Side-chain replacements in a nanobody against a Flavobacterium DUF4440 protein

The target was a DUF4440 domain-containing protein from Flavobacterium, possibly represented here by a single domain. Its site lay between a helix and neighboring strands, where aromatic and aliphatic side chains were bordered by polar and charged ones. All structures and effects on binding described here came from calculation, not measurement.

The target sequence: MKKLFLFAVLFASSASFAQDSASPEKIVEWFFSGLNQKTPAIMRPLLLNESVNFDTLMYINGEPKVVSRGATDFLNEFSNIPQSIKLEERISNVIVRNYGQTADVHMDYEFYVNDTLQHSGRNYFFLVAVDGQWKIAHTYDTRKSAK

The starting binder, a 126-residue nanobody: QVQLVESGGGLVQAGGSLRLSCAVSGRTSDVAENGWFRQAPGKEREFVAGIILKYGLTYVADSAKGRFTISRDNAKNSVYLQMDSLKPEDTALYYCAAAVEANIFLVSGPEVYNYWGQGTQVTVSS

Predicted starting complex, target first:
Amino acid sequence: MKKLFLFAVLFASSASFAQDSASPEKIVEWFFSGLNQKTPAIMRPLLLNESVNFDTLMYINGEPKVVSRGATDFLNEFSNIPQSIKLEERISNVIVRNYGQTADVHMDYEFYVNDTLQHSGRNYFFLVAVDGQWKIAHTYDTRKSAK
Amino acid sequence: QVQLVESGGGLVQAGGSLRLSCAVSGRTSDVAENGWFRQAPGKEREFVAGIILKYGLTYVADSAKGRFTISRDNAKNSVYLQMDSLKPEDTALYYCAAAVEANIFLVSGPEVYNYWGQGTQVTVSS
């Protein structure tokens, strides 16, 4: 009877730890929270490593270009943004696909600066499971082109 | 149909100051973002400072932080780079650039700028 009671307590503790494991969507939500707070220390642990690329399809002079930044360069951009400037990613139409060892999360976004719409598009996050934790392995976004 | 003309370069002693100016002309209402870049001999062009005009949001490269300040005079359609505490490693050709879209996470990327000036030389002697 005492062994069964001890196992029941351990099972409840294990269930609590499993409930703390973040889903792919939660990892992406935390990433946007770190972005909105301009806090690399929040975002950096969510990335697989410093080689993660941040790619953007945009149009320059009417021509499509893919602009790439590594994780270090992307995160360093925030050191140049004053805390008085409000940044906000507003997301919608979220799609999550989990394949066990990989996942994708993509959504529509609108990016606001000081409550004014800057641009919009679609964000794509590719994640991998490493040691029971989801990590962002690649991001891609597309910007709605005006021209 | 945006033209950029830099001025204010020259020779200065280490520890000195210069103010670079960039006169913006043509379809100036199309400009959303200005940047300053520099290129030393044998090196790639590098970001120095940028400004997103609508919000007055400014960026300064780590190598220039605390020493350089970018600003805009909307009435004169001019962009400035105030350079203080100059060092010999600041010696370069300085370029003004303009983009027609604001690129808040891509300000340091030269590929997002649509128009470029011809550059002004800054030489810092030891």

Residues are numbered sequentially along each chain, without an antibody numbering scheme. In the starting model, the binder's CDR3 loop placed I104 and F105 against the target's hydrophobic residues and L106 against its strands, while CDR2 contributed Y55, L57 and Y59. Each mutant was made from the best design so far, called the parent, and compared with it.

The first mutant carried E101M in CDR3, and predicted binding was much weaker. The binder's glutamate had only grazed target M58, and with methionine the complex could not be modelled reliably. A polar side chain may suit this position better, but so faint a contact did not explain the loss.

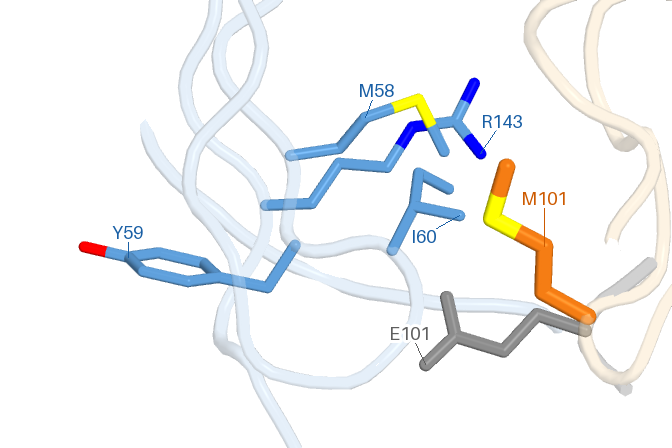
E101M laid onto the parent's pose near target M58, I60 and R143, with the old side chain gray, the new one orange and target residues blue. In every panel, a dashed line is a polar contact in that particular model; the discussion ignores those that don't recur across predictions.

N114T, at the end of CDR3, was strongly disfavored by the calculation. The asparagine had formed a hydrogen bond with target N61. Threonine is shorter and branches close to the backbone, which could have disturbed the loop, though there was no dependable pose in which to check.

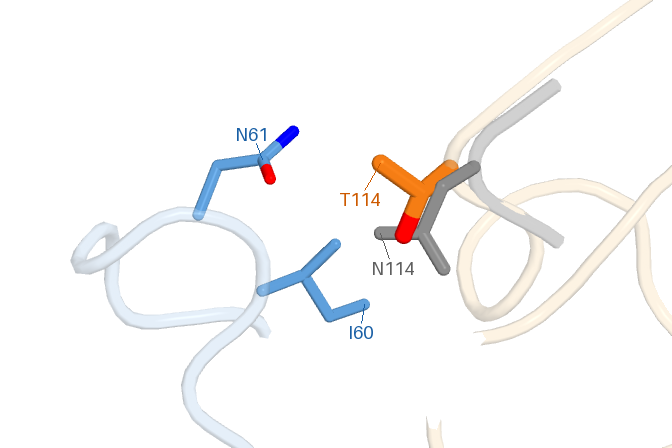
Binder replacement N114T beside target I60 and N61.

The CDR3 replacement S108V was predicted to be harmful. Serine and valine alike only brushed target R69 and E77, and a new contact between binder I104 and target V113 did not compensate. Putting a nonpolar group beside charged residues was a plausible cost. The starting design remained the parent.

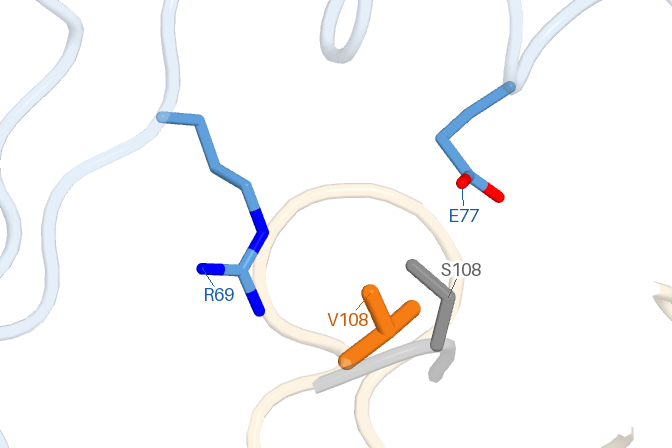
Binder replacement S108V with target R69 and E77.

With I104F and V107M together in CDR3, predicted binding became much stronger. Isoleucine had packed against target F111, whereas phenylalanine also reached V113 and Q118, and its backbone hydrogen-bonded to R143. Methionine lay just within reach of target R69 and E77, where valine had made no lasting contact. The broad aromatic ring seemed the likelier source of the gain, although the replacements were not tested separately. Both were carried forward.

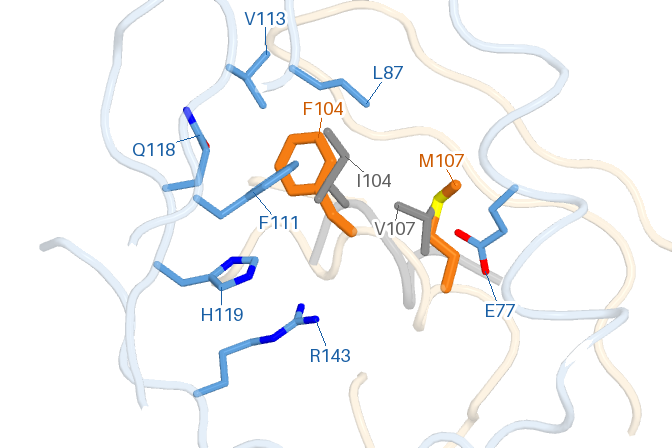
I104F and V107M among target E77, F111, V113, Q118 and R143.

F104H, at the same CDR3 position as the new ring, was predicted to be highly deleterious. Histidine gave up phenylalanine's contacts with target F111, V113 and Q118 and lay against M58 instead. The whole pose shifted, and binder F105 lost its contacts with target F74 and E77. A flat ring alone was apparently insufficient, and this hydrophobic patch seemed to prefer a larger, less polar one.

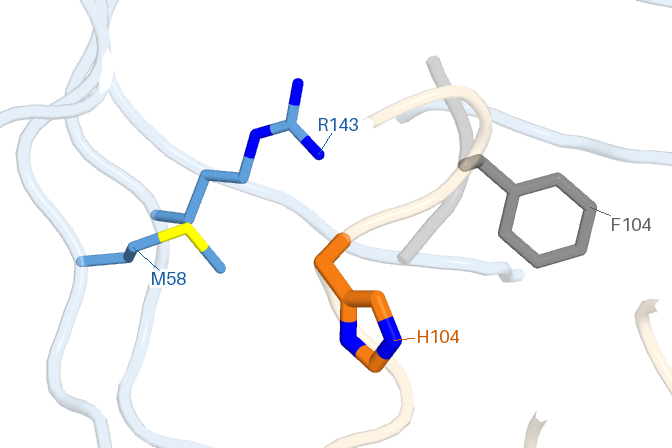
F104H near target M58 and R143, with the parent laid onto the mutant's pose.

The next mutant combined Y55L in CDR2 with E101Q and M107R in CDR3, and was predicted to be neutral. Leucine kept tyrosine's packing on target V113 but could not form its hydrogen bond to Q118. Glutamine traded the parent's hydrogen bond with target S145 for packing on M58, and arginine formed a salt bridge with target E77. Gains and losses may have cancelled, or each may have mattered little. The parent was unchanged.

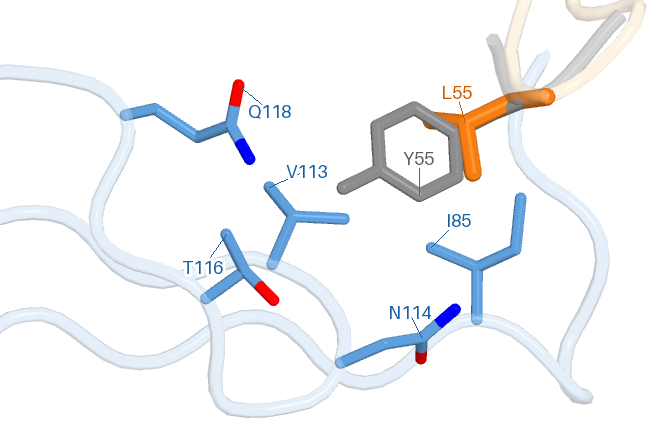
Y55L beside target I85, V113 and Q118.

The calculation strongly disfavored Y55R and L57Q in CDR2 combined with F104G in CDR3. In the parent, Y55 had rested on target V113, L57 on I81, P82 and I85, and F104 on the patch around F111. The mutant had no credible pose. Stripping so much hydrophobic surface from both loops was a likely cause, but no single replacement could be blamed.

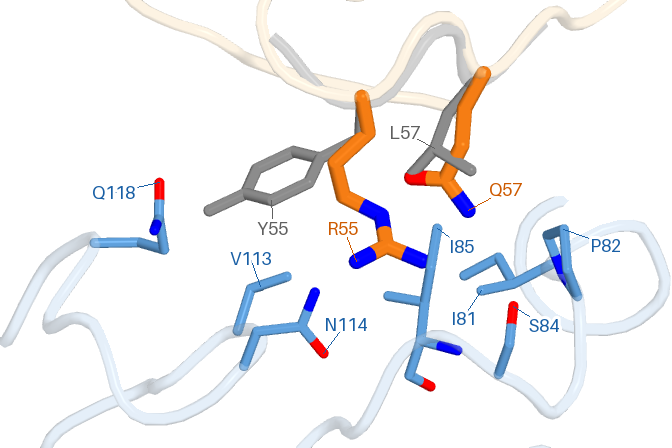
Y55R and L57Q laid onto the parent's pose near target I81, P82, I85, V113 and Q118.

F104I, M107V and N114Q restored two starting residues and lengthened a CDR3 amide, and predicted binding was far weaker. Of phenylalanine's partners on the target, isoleucine kept only V113. Valine's backbone hydrogen-bonded to target E77, but binder F105 lost its own bond to that residue, and glutamine made only glancing contact with target I60 and N61. This fitted a preference for phenylalanine at 104, though the other replacements may have contributed.

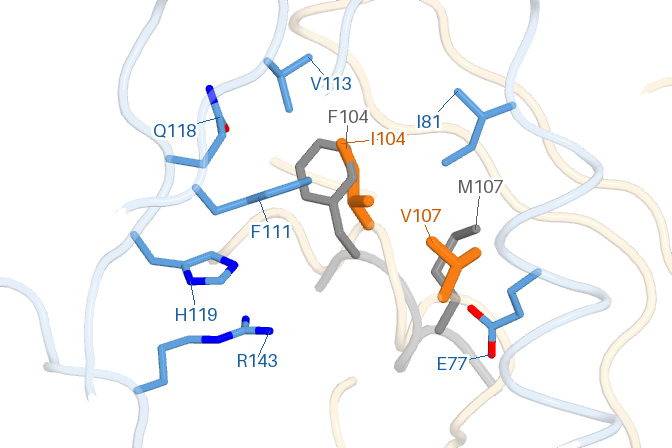
F104I and M107V with target E77, F111, V113, Q118 and R143.

The CDR2 pair L57E and Y59G was predicted to be very harmful. Leucine had covered target I81, P82 and I85, and tyrosine had leaned on target E77. No convincing complex emerged for the mutant. Glutamate would bring a charge to a nonpolar patch near an acidic helix, and glycine would leave no side chain to pack, so either could have been costly.

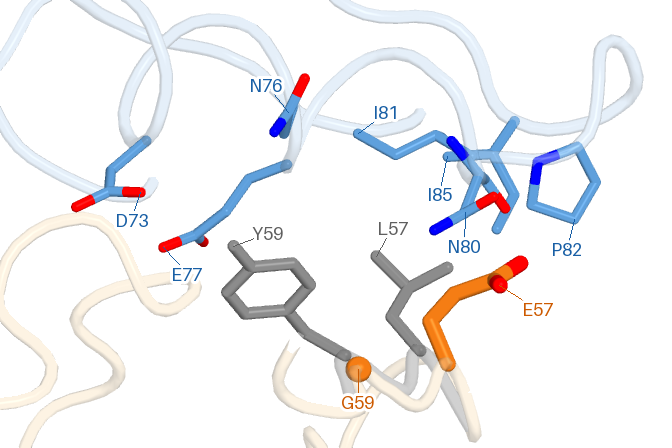
L57E and Y59G laid onto the parent's pose near target E77, I81, P82 and I85.

For N114F in CDR3, predicted binding was weaker. Phenylalanine packed against target N61 in place of asparagine's hydrogen bond, and binder Y55 gained packing on target Q118. A large nonpolar ring probably had little to gain from a polar partner at the edge of the interface.

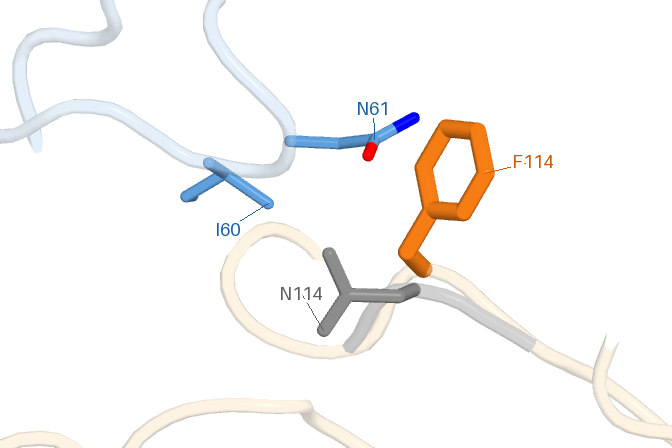
Binder replacement N114F next to target I60 and N61.

G109Q, also in CDR3, was predicted to be beneficial. Glycine had scarcely reached target R69, while glutamine packed against both V67 and R69. Elsewhere, the binder's framework residue D62 hydrogen-bonded to target N76 and M107 settled against target E77, although binder E111 left V67. Glutamine's methylene groups could cover the strand while its amide stayed compatible with polar surroundings. This mutant became the parent.

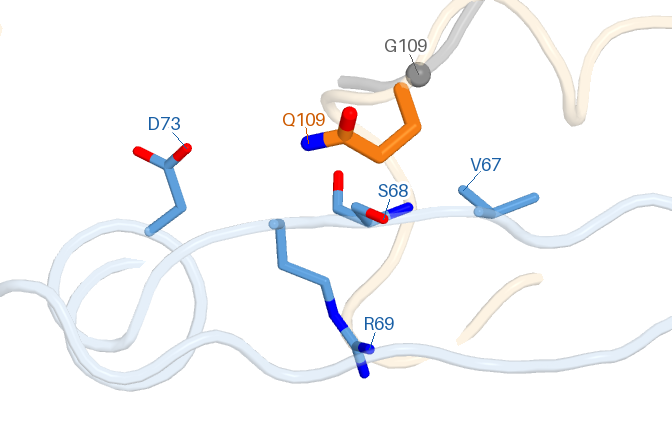
G109Q with target V67, S68, R69 and D73.

A mutant with T58L in CDR2 and F105Y and N114S in CDR3 was disfavored by the calculation. Leucine lost threonine's marginal contact with target N80, and serine preserved the hydrogen bond to N61. Tyrosine retained phenylalanine's backbone bonds and its packing on target F74, F78 and F111, but no longer touched I81. A hydroxyl may have been unwelcome in that hydrophobic pocket, though its effect was not isolated.

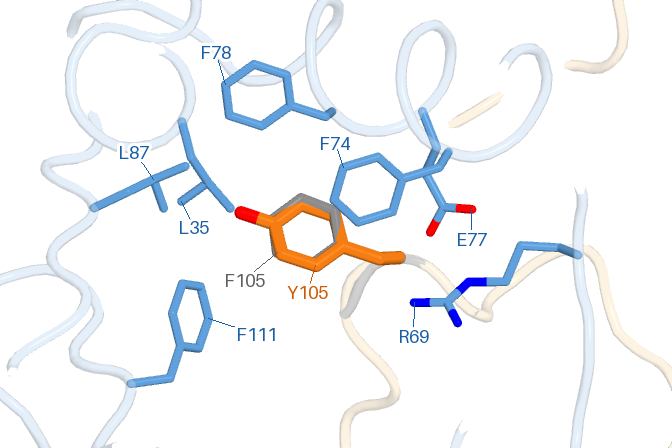
F105Y among target L35, F74, F78, L87 and F111.

The CDR3 replacement A102S was predicted to be harmless, with no benefit either. Neither alanine nor serine made persistent contact with the target, consistent with a position that tolerated either small residue. The parent stayed the same.

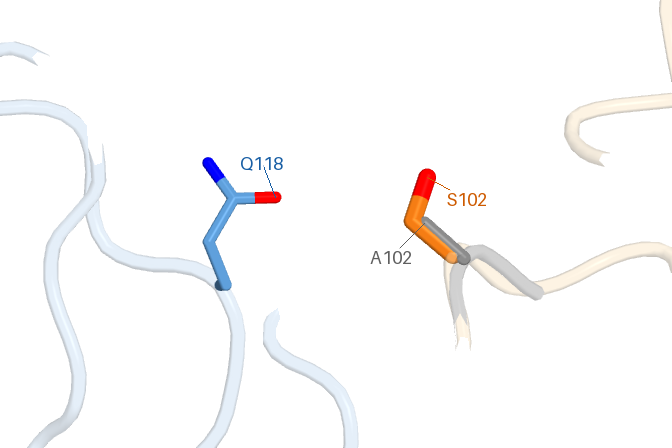
Binder replacement A102S near target Q118.

L57W in CDR2, together with A102S and N114D in CDR3, was favored by the calculation. Leucine had packed on target I81 in this parent. Tryptophan kept that contact, reached L87 and hydrogen-bonded to the backbone of E77, while binder Y59 gained a hydrogen bond to target D73. Neither serine nor aspartate held a contact, so the bond to target N61 proved dispensable here.

Tryptophan, a broad nonpolar surface with a hydrogen-bond donor, offered the clearest explanation. A102S had been neutral alone, but a contribution from N114D could not be excluded. All three were carried forward.

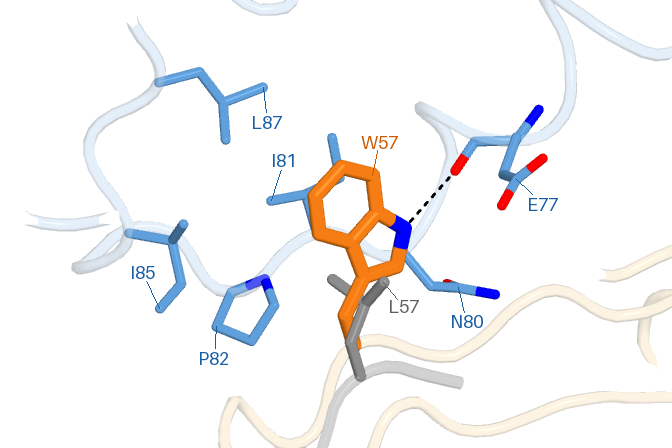
L57W with target E77, I81, P82, I85 and L87.

Predicted binding was much weaker with the CDR3 replacements N103Y and F105N. Tyrosine packed on target M58, which asparagine had only skimmed. At 105, however, phenylalanine had contacted target L35, F74, E77, F78 and F111, and asparagine kept only the packing on F78 and a backbone bond to R69. Binder W57 also moved away from target L87 toward P82. A small amide probably left the pocket poorly filled.

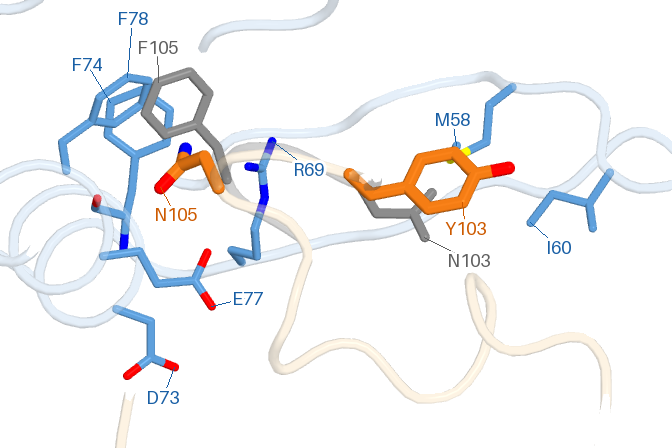
F105N and N103Y with target M58, R69, F74, E77 and F78.

Combining F105N with L106W and E111Y, all in CDR3, was predicted to be highly deleterious. Asparagine touched target F74 and F78 but lost L35 and F111. Tryptophan, despite its size, packed only on target R69, where leucine had also fitted against M58, V67 and R143. Tyrosine contacted target V67 in place of glutamate's partner K65. Both mutants containing F105N fared badly, which suggested a shared cause without proving it.

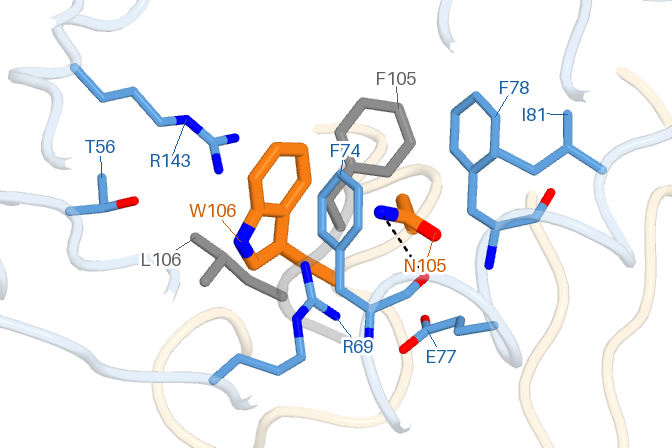
F105N and L106W with target T56, R69, F74, F78 and R143.

The best design overall carried L57W, A102S, I104F, V107M, G109Q and N114D. Its interface was modelled with confidence, and its predicted binding was much stronger than that of the starting nanobody.

The final sequence: QVQLVESGGGLVQAGGSLRLSCAVSGRTSDVAENGWFRQAPGKEREFVAGIILKYGWTYVADSAKGRFTISRDNAKNSVYLQMDSLKPEDTALYYCAAAVESNFFLMSQPEVYDYWGQGTQVTVSS

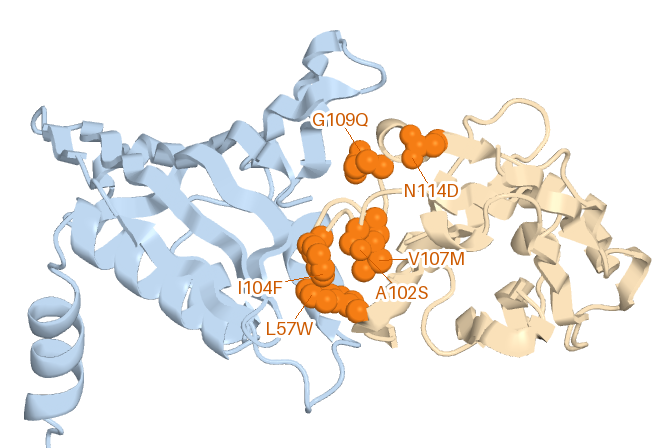
The final complex, with the target pale blue, the binder pale orange and side chains differing from the start shown as orange spheres.

For this target, the predictions favored a hydrophobic core built from the binder's CDR3. F104 covered target F111, V113, Q118 and H119, F105 filled the pocket of L35, F74, F78 and F111, and L106 lay across M58 and V67. Backbone hydrogen bonds from this stretch to target R69, E77 and R143 accompanied the packing. In CDR2, the favored design had tryptophan at 57 against target I81 and L87, flanked by tyrosines at 55 and 59.

At the rim, the predictions favored side chains compatible with polar neighbors, including glutamine at 109 over target V67 and serine over valine at 108. They argued against smaller or more polar residues at 104 and 105, against methionine at 101, and against threonine or phenylalanine at 114. Mutants that put polar residues at 57, glycine at 59 or tryptophan at 106 were also disfavored, although those replacements were only ever tested alongside others.